Researcher: How can a small helical protein grip a surface where charged side chains lie among aromatic and aliphatic ones? Burying greasy groups pays, but burying a charge without a partner is costly. Here the surface belongs to a class I SAM-dependent methyltransferase from Sessilibacter corallicola, and the binder is a 64-residue minibinder.

Target sequence: MNTSSHNLCPLCGEATVFFQEDKKRRYFLCHNCSLVHVPAEYQLSNEHEKEEYDKHENSFEDDGYRQFLSRMLTPVLGVISDHSVGMDFGCGPAPVLASMFRDYGHDVSIYDKYYFSDESVFDKKYDFVVTTEVIEHLADPWHQLLKIKRCIKPNGILGVMTKRWLSAERFRGWHYKNDPTHIVFFHEQTFRYLANQWQVNVEFIGSDVVLFKGMNTDTGDE

Starting binder: MTLEEKVEEVRRKLRETVFSSPEAKEKAERMFAEFLEKKRKGDYKEHQLMDMLDDILDYIEQNR

Structure prediction before any mutation:
């Protein structure tokens, strides 16, 4: 077994152990925060990752995709004030979720490392940030999540949408792990770890939405 | 695994699982009935349908 950096959890930095393998990849479990990750040797290059993203049809007229995004939209609308200022982190080539928030009168900035890459969006502070189908792609999830957190105002909201793994048995047959661009897999305990590190409240909604609430003057990133 | 094969896995689990309560079994059956209706209407891509089936399998695992 290779003892290189792929044995370290990309979220919390603790050692990981072999978890499972399938025909294509190996998966490693962090006992500290329950993140499962795929080592760098299995991760796609930026060019190949973008090629996989380009295969997905994301359209303003896709009713199924809009219904999927409503799972994030609805609970966030329930907790933010009218005319809030937000960001859609990892919006993809068609920023449908940002458009849906804008239809409700909110001011939403967009960011995507491939399609809308202006870093100046991180120079602002937001009432809310949403990220959907993004964090499972991050090779360095701690630094990226911290970057997002730092641009959220006190008492602001962070909404995260990603499927959560349940158990070793369910992971083995889980369709979500078969996407070659999915390289980190969050557990409920992983989000509780983050909430503890950031000293914020966490709420789980359905199978794939997490809201972090009660952002404060930050003791977690110092 | 094909979509049809995963559908048959859910059918088998619904038949074979001893659920923690009759209410849990009934809910799992409603989730599957709702899935079949969504599949029939054709408004969902295959990966979305597969994710729905995984949600049902997770529910079954948590309620046995």

Modeller: Every structure and binding effect we discuss is computed, not measured. The starting binder meets the target mainly through its third helix, and each trial is compared with the best design so far.

Researcher: Take the swap E61→F in that helix. The glutamate rests against target L166 and R170.

Modeller: Affinity is expected to stay about the same. The ring lies against target S167, E169 and R170, perhaps just trading one contact surface for another. The swap is not kept.

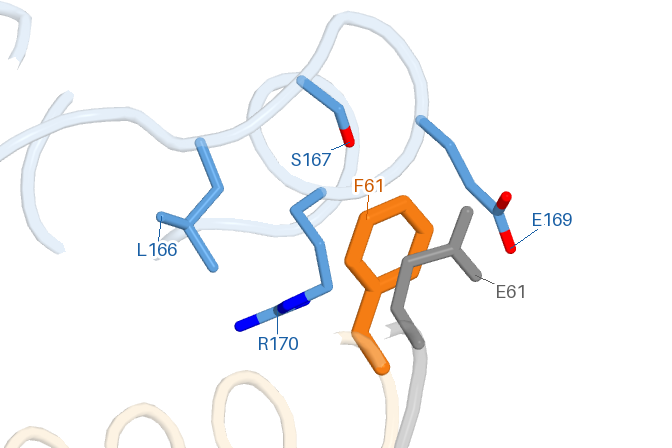
E61→F beside target L166, S167, E169 and R170, with the old side chain gray, the new one orange and target residues blue. The close-ups each come from a single predicted structure, whose polar contacts are dashed; only those that persist from model to model count as bonds in the text.

Researcher: What about D58→W? This aspartate touches target L166 and forms a salt bridge with R170.

Modeller: The modelled interface deteriorates sharply, with no reliable placement for the binder. Tryptophan cannot make that salt bridge and may be too bulky, so D58 stays.

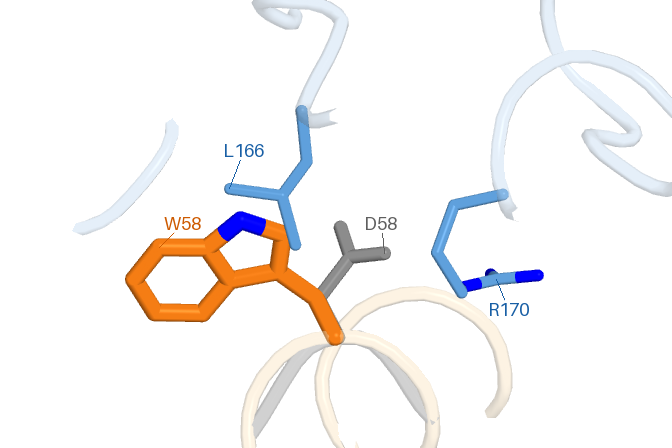
D58→W laid onto the earlier design's pose, near target L166 and R170.

Researcher: And H47→T, where the histidine leans on target H175?

Modeller: Predicted binding hardly changes. Threonine only grazes H175, which suggests that this contact contributes little. The histidine remains.

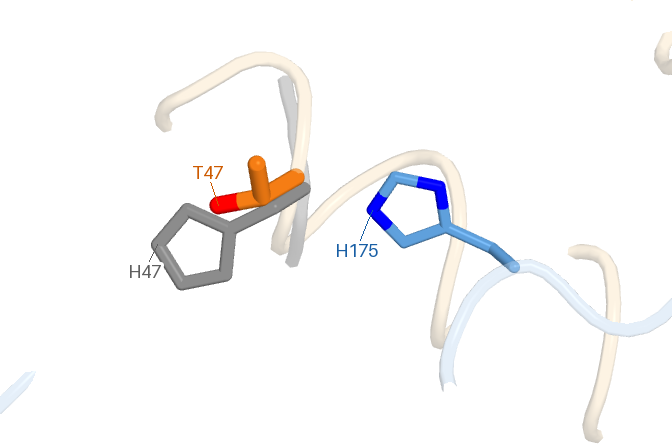
H47→T beside target H175.

Researcher: Suppose the swap is D58→K, replacing the acid next to target L166 and R170.

Modeller: That is expected to reduce affinity greatly, and no dependable bound arrangement emerges. A positive charge facing the target's arginine probably turns attraction into repulsion. It is dropped.

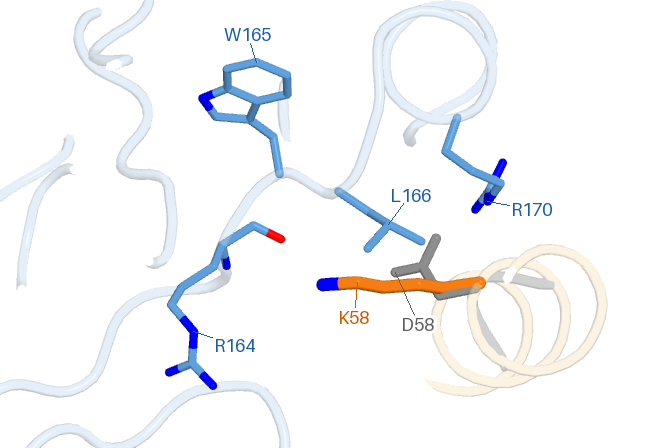
D58→K laid onto the earlier design's pose, near target R164, W165, L166 and R170.

Researcher: Now D51→Y, also in the third helix. The aspartate only brushes target K163, H175 and Y176.

Modeller: This is predicted to strengthen binding. Tyrosine nestles against target F68, K163, Y176 and D208 and hydrogen-bonds to D208. Binder D55 gains a salt bridge to target R71, though binder D54 loses a backbone hydrogen bond to R170. A ring tipped with a hydroxyl seems suited to this partly aromatic, partly polar recess. Y51 is carried forward.

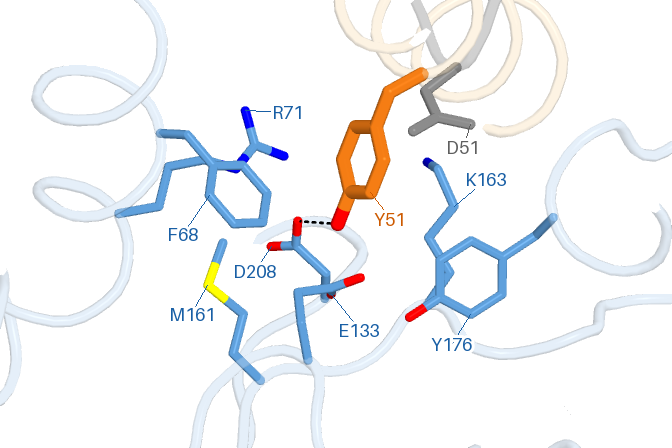
D51→Y among target F68, R71, E133, M161, K163, Y176 and D208.

Researcher: Consider Y44→Q, H47→L, M50→T and D55→A together. In a binder loop, Y44 touches target G64 and hydrogen-bonds to Q67. H47 now meets target H56, M50 meets H175, and D55 pairs with R71 and K163 while hydrogen-bonding to S207.

Modeller: The modelled interface deteriorates severely, leaving the binder's position uncertain. Alanine cannot replace the polar links of D55, a plausible cause, but the other swaps could share the blame. None is kept.

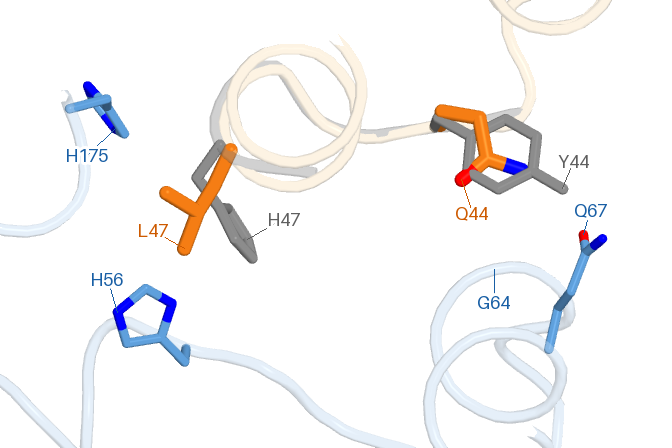
H47→L and Y44→Q laid onto the earlier design's pose, near target H56, G64, Q67 and H175.

Researcher: What of K6→R, D54→E, D55→A and Q62→D? K6, in the first helix, hydrogen-bonds to the backbone of target G173, close to the like-charged R170. D54 engages target R170, W174 and the H175 backbone. D55 holds target R71, K163 and S207, and Q62 touches L166.

Modeller: The set is predicted to weaken binding drastically, again without a trustworthy pose, and is discarded. D55→A recurs, which adds suspicion without isolating it. The longer glutamate at 54 might also misplace its charge.

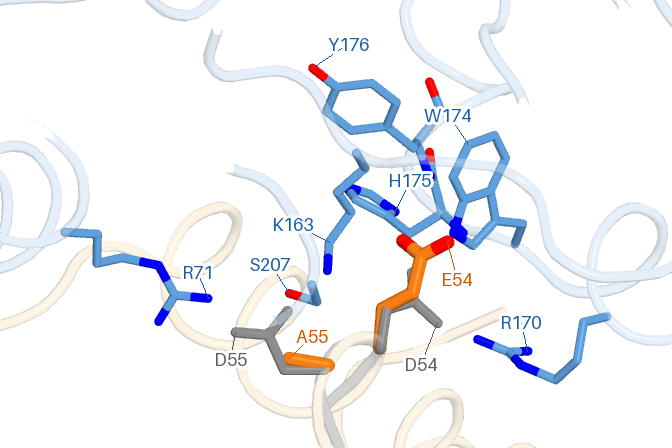
D54→E and D55→A laid onto the earlier design's pose, near target R71, K163, R170, W174, H175, Y176 and S207.

Researcher: How about K6→L with D58→Q? The lysine bonds to the backbone of target G173, and the aspartate contacts L166 and R170.

Modeller: The pair is expected to reduce affinity and is set aside. L6 skims target H175, while Q58 still touches L166 but makes no salt bridge. Binder D54 also loses its hold on target W174 and the H175 backbone. Given the other swaps at 58, the missing charge is the likelier cause.

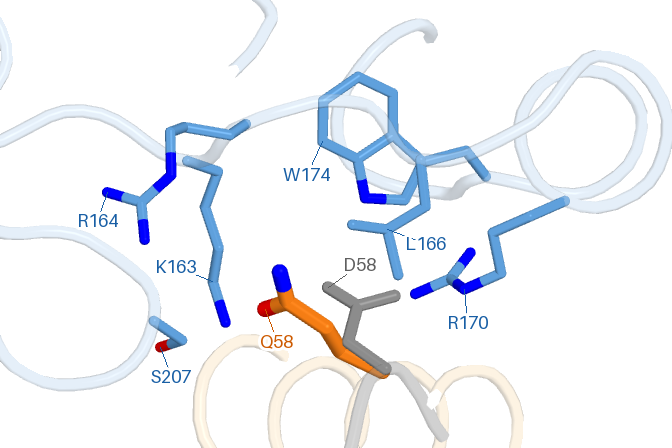
D58→Q among target K163, R164, L166, R170, W174 and S207.

Researcher: Take K38→Q, Q48→F, M50→L and Y51→G. K38, in the second helix, grazes target Q67, and Q48 grazes target D62, G64 and Y65. M50 rests on target H175, and Y51 sits between F68, K163, Y176 and D208.

Modeller: Binding is predicted to weaken greatly, so none is retained. L50 still meets target H175, but Q38, F48 and G51 make no lasting contact. Glycine empties the recess and tends to destabilize helices, which may explain much of the loss.

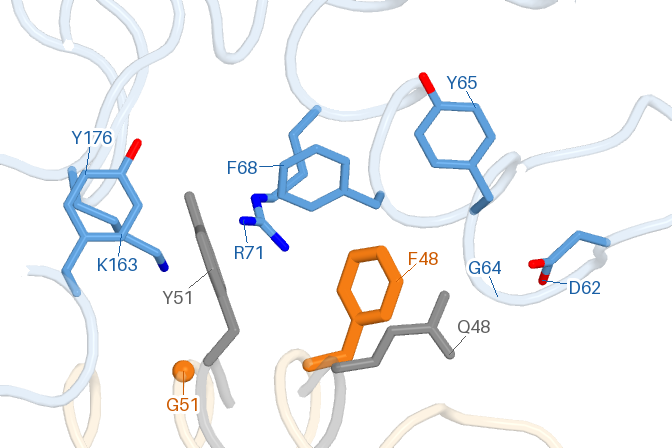
Y51→G and Q48→F near target D62, G64, Y65, F68, R71, K163 and Y176.

Researcher: And Q48→L with M50→F? The glutamine lightly touches target D62, G64 and Y65, and the methionine lies on H175.

Modeller: The modelled interface improves, and both swaps are carried forward. L48 settles against target Y65 and F68, and F50 lies on H175. Binder D54 adds a hydrogen bond to the backbone of target Y176, and binder D58 adds one to W174. Better nonpolar packing may seat the helix more snugly, though neither swap can be credited alone.

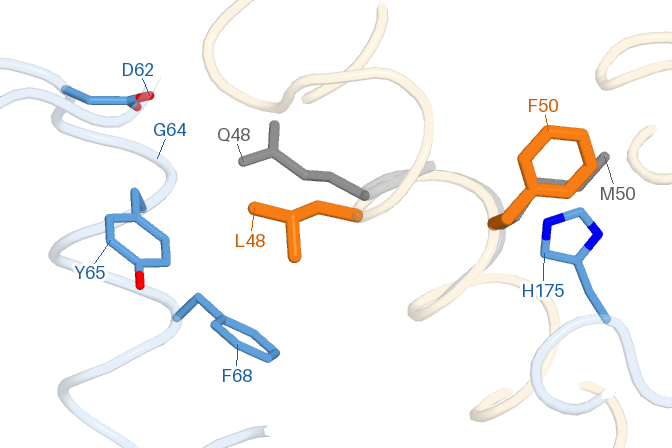
Q48→L and M50→F near target D62, G64, Y65, F68 and H175.

Researcher: What about K6→L, M52→Y, E61→F and Q62→I? K6 still bonds to target G173 near R170, and M52 has no stable contact. E61 touches target R170, and Q62 touches L166.

Modeller: Together they are expected to enhance affinity, and all are kept. F61 spreads over target L166, S167, E169 and R170, with I62 on L166. L6 only skims target H175, and Y52 skims F68 and R71. Binder Y51 now reaches target E133, and binder R64 forms a salt bridge with E169. Covering the target's leucine and removing a positive charge near its arginine may both help. E61→F alone changed little earlier, so any benefit from it may depend on its neighbours.

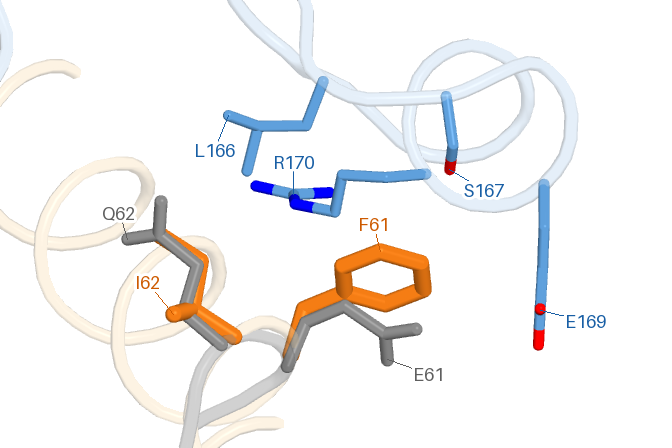
E61→F and Q62→I beside target L166, S167, E169 and R170.

Researcher: Now L6→F, K45→H, Y51→D and F61→L. L6 grazes target H175, and the loop residue K45 bonds to the backbone of target E57. Y51 fills its recess, hydrogen-bonding to target E133 and D208, and F61 covers L166, S167, E169 and R170.

Modeller: A large reduction in affinity is expected, so the set is rejected. F6 still grazes target H175, and H45 keeps the E57 bond. However, D51 gives up the ring's packing and sits near the like-charged target E133, while L61 touches only R170. Losing both rings probably accounts for much of it.

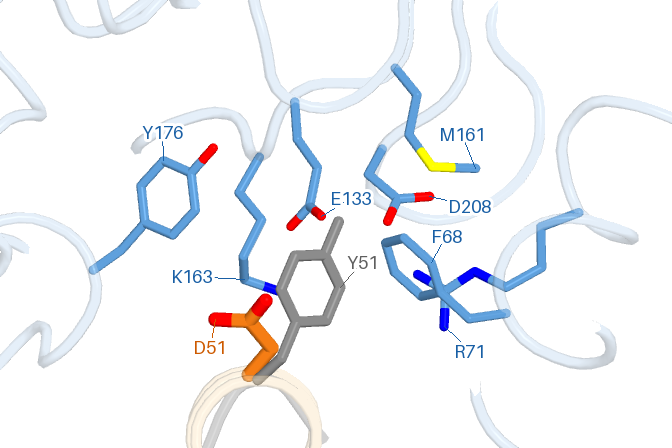
Y51→D among target F68, R71, E133, M161, K163, Y176 and D208.

Researcher: How do H47→E and Y52→F fare? H47 rests on target H56, and Y52 brushes F68 and R71.

Modeller: The modelled interface is about as good as before, and neither is adopted. E47 hydrogen-bonds to target H56, and F52 packs against F68. Those gains may be offset as binder Y44 and Y51 lose packing on target Q67 and E133, respectively.

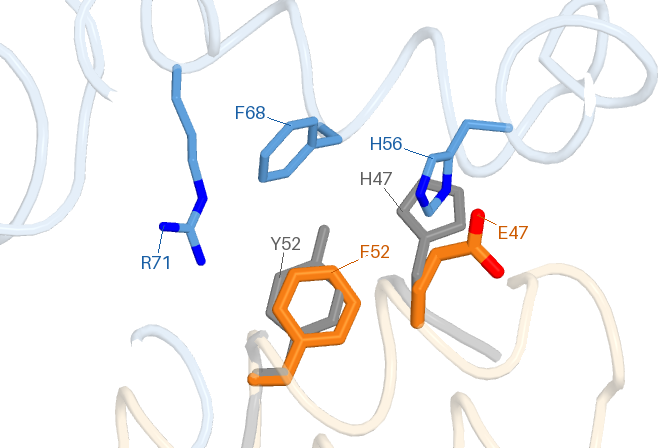
H47→E and Y52→F near target H56, F68 and R71.

Researcher: Consider D54→M, D55→E, L57→S and F61→Q. D54 pairs with target R170 and bonds to the backbone of H175 and Y176. D55 holds target R71, K163 and S207, L57 leans on R170, and F61 covers the patch around L166.

Modeller: These are predicted to weaken binding severely and are not kept. M54 packs on target K163, W174 and H175 but loses the salt bridge and hydrogen bonds. E55 retains target R71 and S207 without K163. S57 hydrogen-bonds to target R170, the only residue Q61 touches. The polar network probably needs its short acids, although lost packing could matter too.

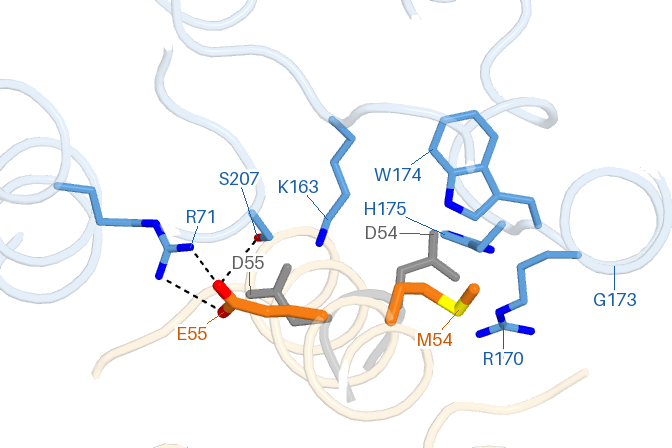
D54→M and D55→E near target R71, K163, R170, G173, W174, H175 and S207.

Researcher: What of K45→L with Y51→R? The lysine bonds to the backbone of target E57, and the tyrosine to E133, D208 and the K163 backbone.

Modeller: The modelled interface deteriorates, and both are dropped. L45 touches target E57 without the hydrogen bond. R51 packs against the same residues as tyrosine and forms salt bridges with target E133 and D208, but lies near the positive R71. That repulsion and the cost of burying a charge may outweigh the new pairs, though the swap at 45 could contribute.

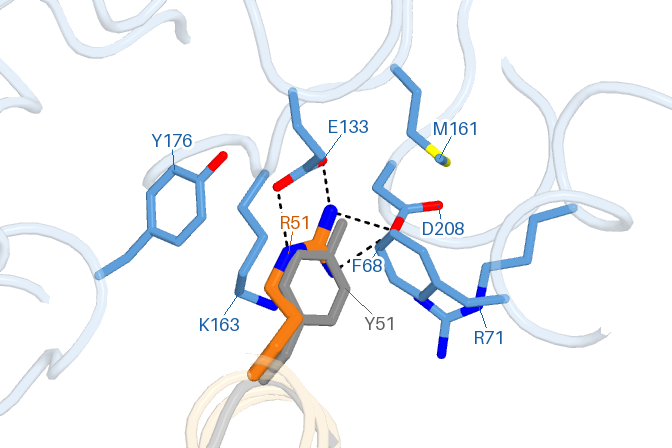
Y51→R among target F68, R71, E133, M161, K163, Y176 and D208.

Researcher: And E46→D with Y51→D? E46 has no regular target partner, while Y51 packs on target F68, E133, K163, Y176 and D208.

Modeller: They are expected to reduce affinity and are not kept. D46 likewise finds no partner. D51 forms salt bridges with target R71 and K163 but sits near the negative D208 and loses the ring's packing. With acidic and basic neighbours, this recess seems to offer either charge some repulsion.

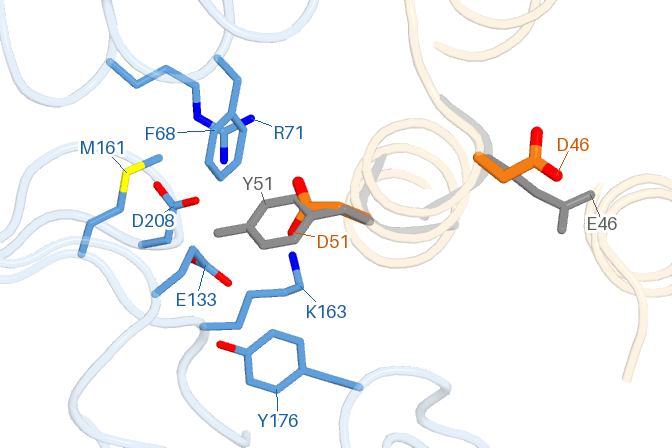
Y51→D and E46→D, with target F68, R71, E133, M161, K163, Y176 and D208.

Researcher: Which design is best overall, then?

Modeller: The one carrying K6→L, Q48→L, M50→F, D51→Y, M52→Y, E61→F and Q62→I. It is predicted to bind far more strongly than the starting binder, with a confidently modelled interface.

Final binder: MTLEELVEEVRRKLRETVFSSPEAKEKAERMFAEFLEKKRKGDYKEHLLFYYLDDILDYIFINR

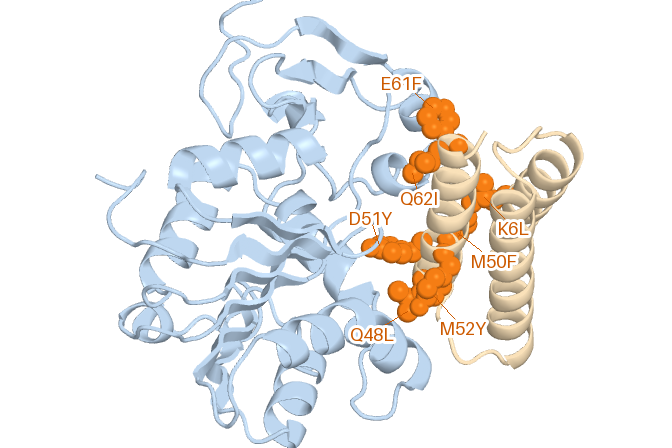
The whole final complex, with the target pale blue, the binder pale orange and side chains that differ from the start as orange spheres.

Researcher: So what does this target want from a binder?

Modeller: The predictions favor a helix with tyrosine at 51, packing between target F68 and Y176 and hydrogen-bonding to E133 and D208. They favor aspartates at 54, 55 and 58, facing target R170, K163 and R71. The evidence is most direct for 58, since 54 and 55 change only alongside other swaps.

Around that core they favor nonpolar side chains, on evidence from combined swaps: leucine at 48 against target Y65 and F68, phenylalanine at 50 on H175, and phenylalanine at 61 with isoleucine at 62 over L166. Binder position 47 appears more tolerant. They argue against glycine or a charge at 51, a bulky, neutral or positive replacement at 58, and giving up the short acids at 54 and 55.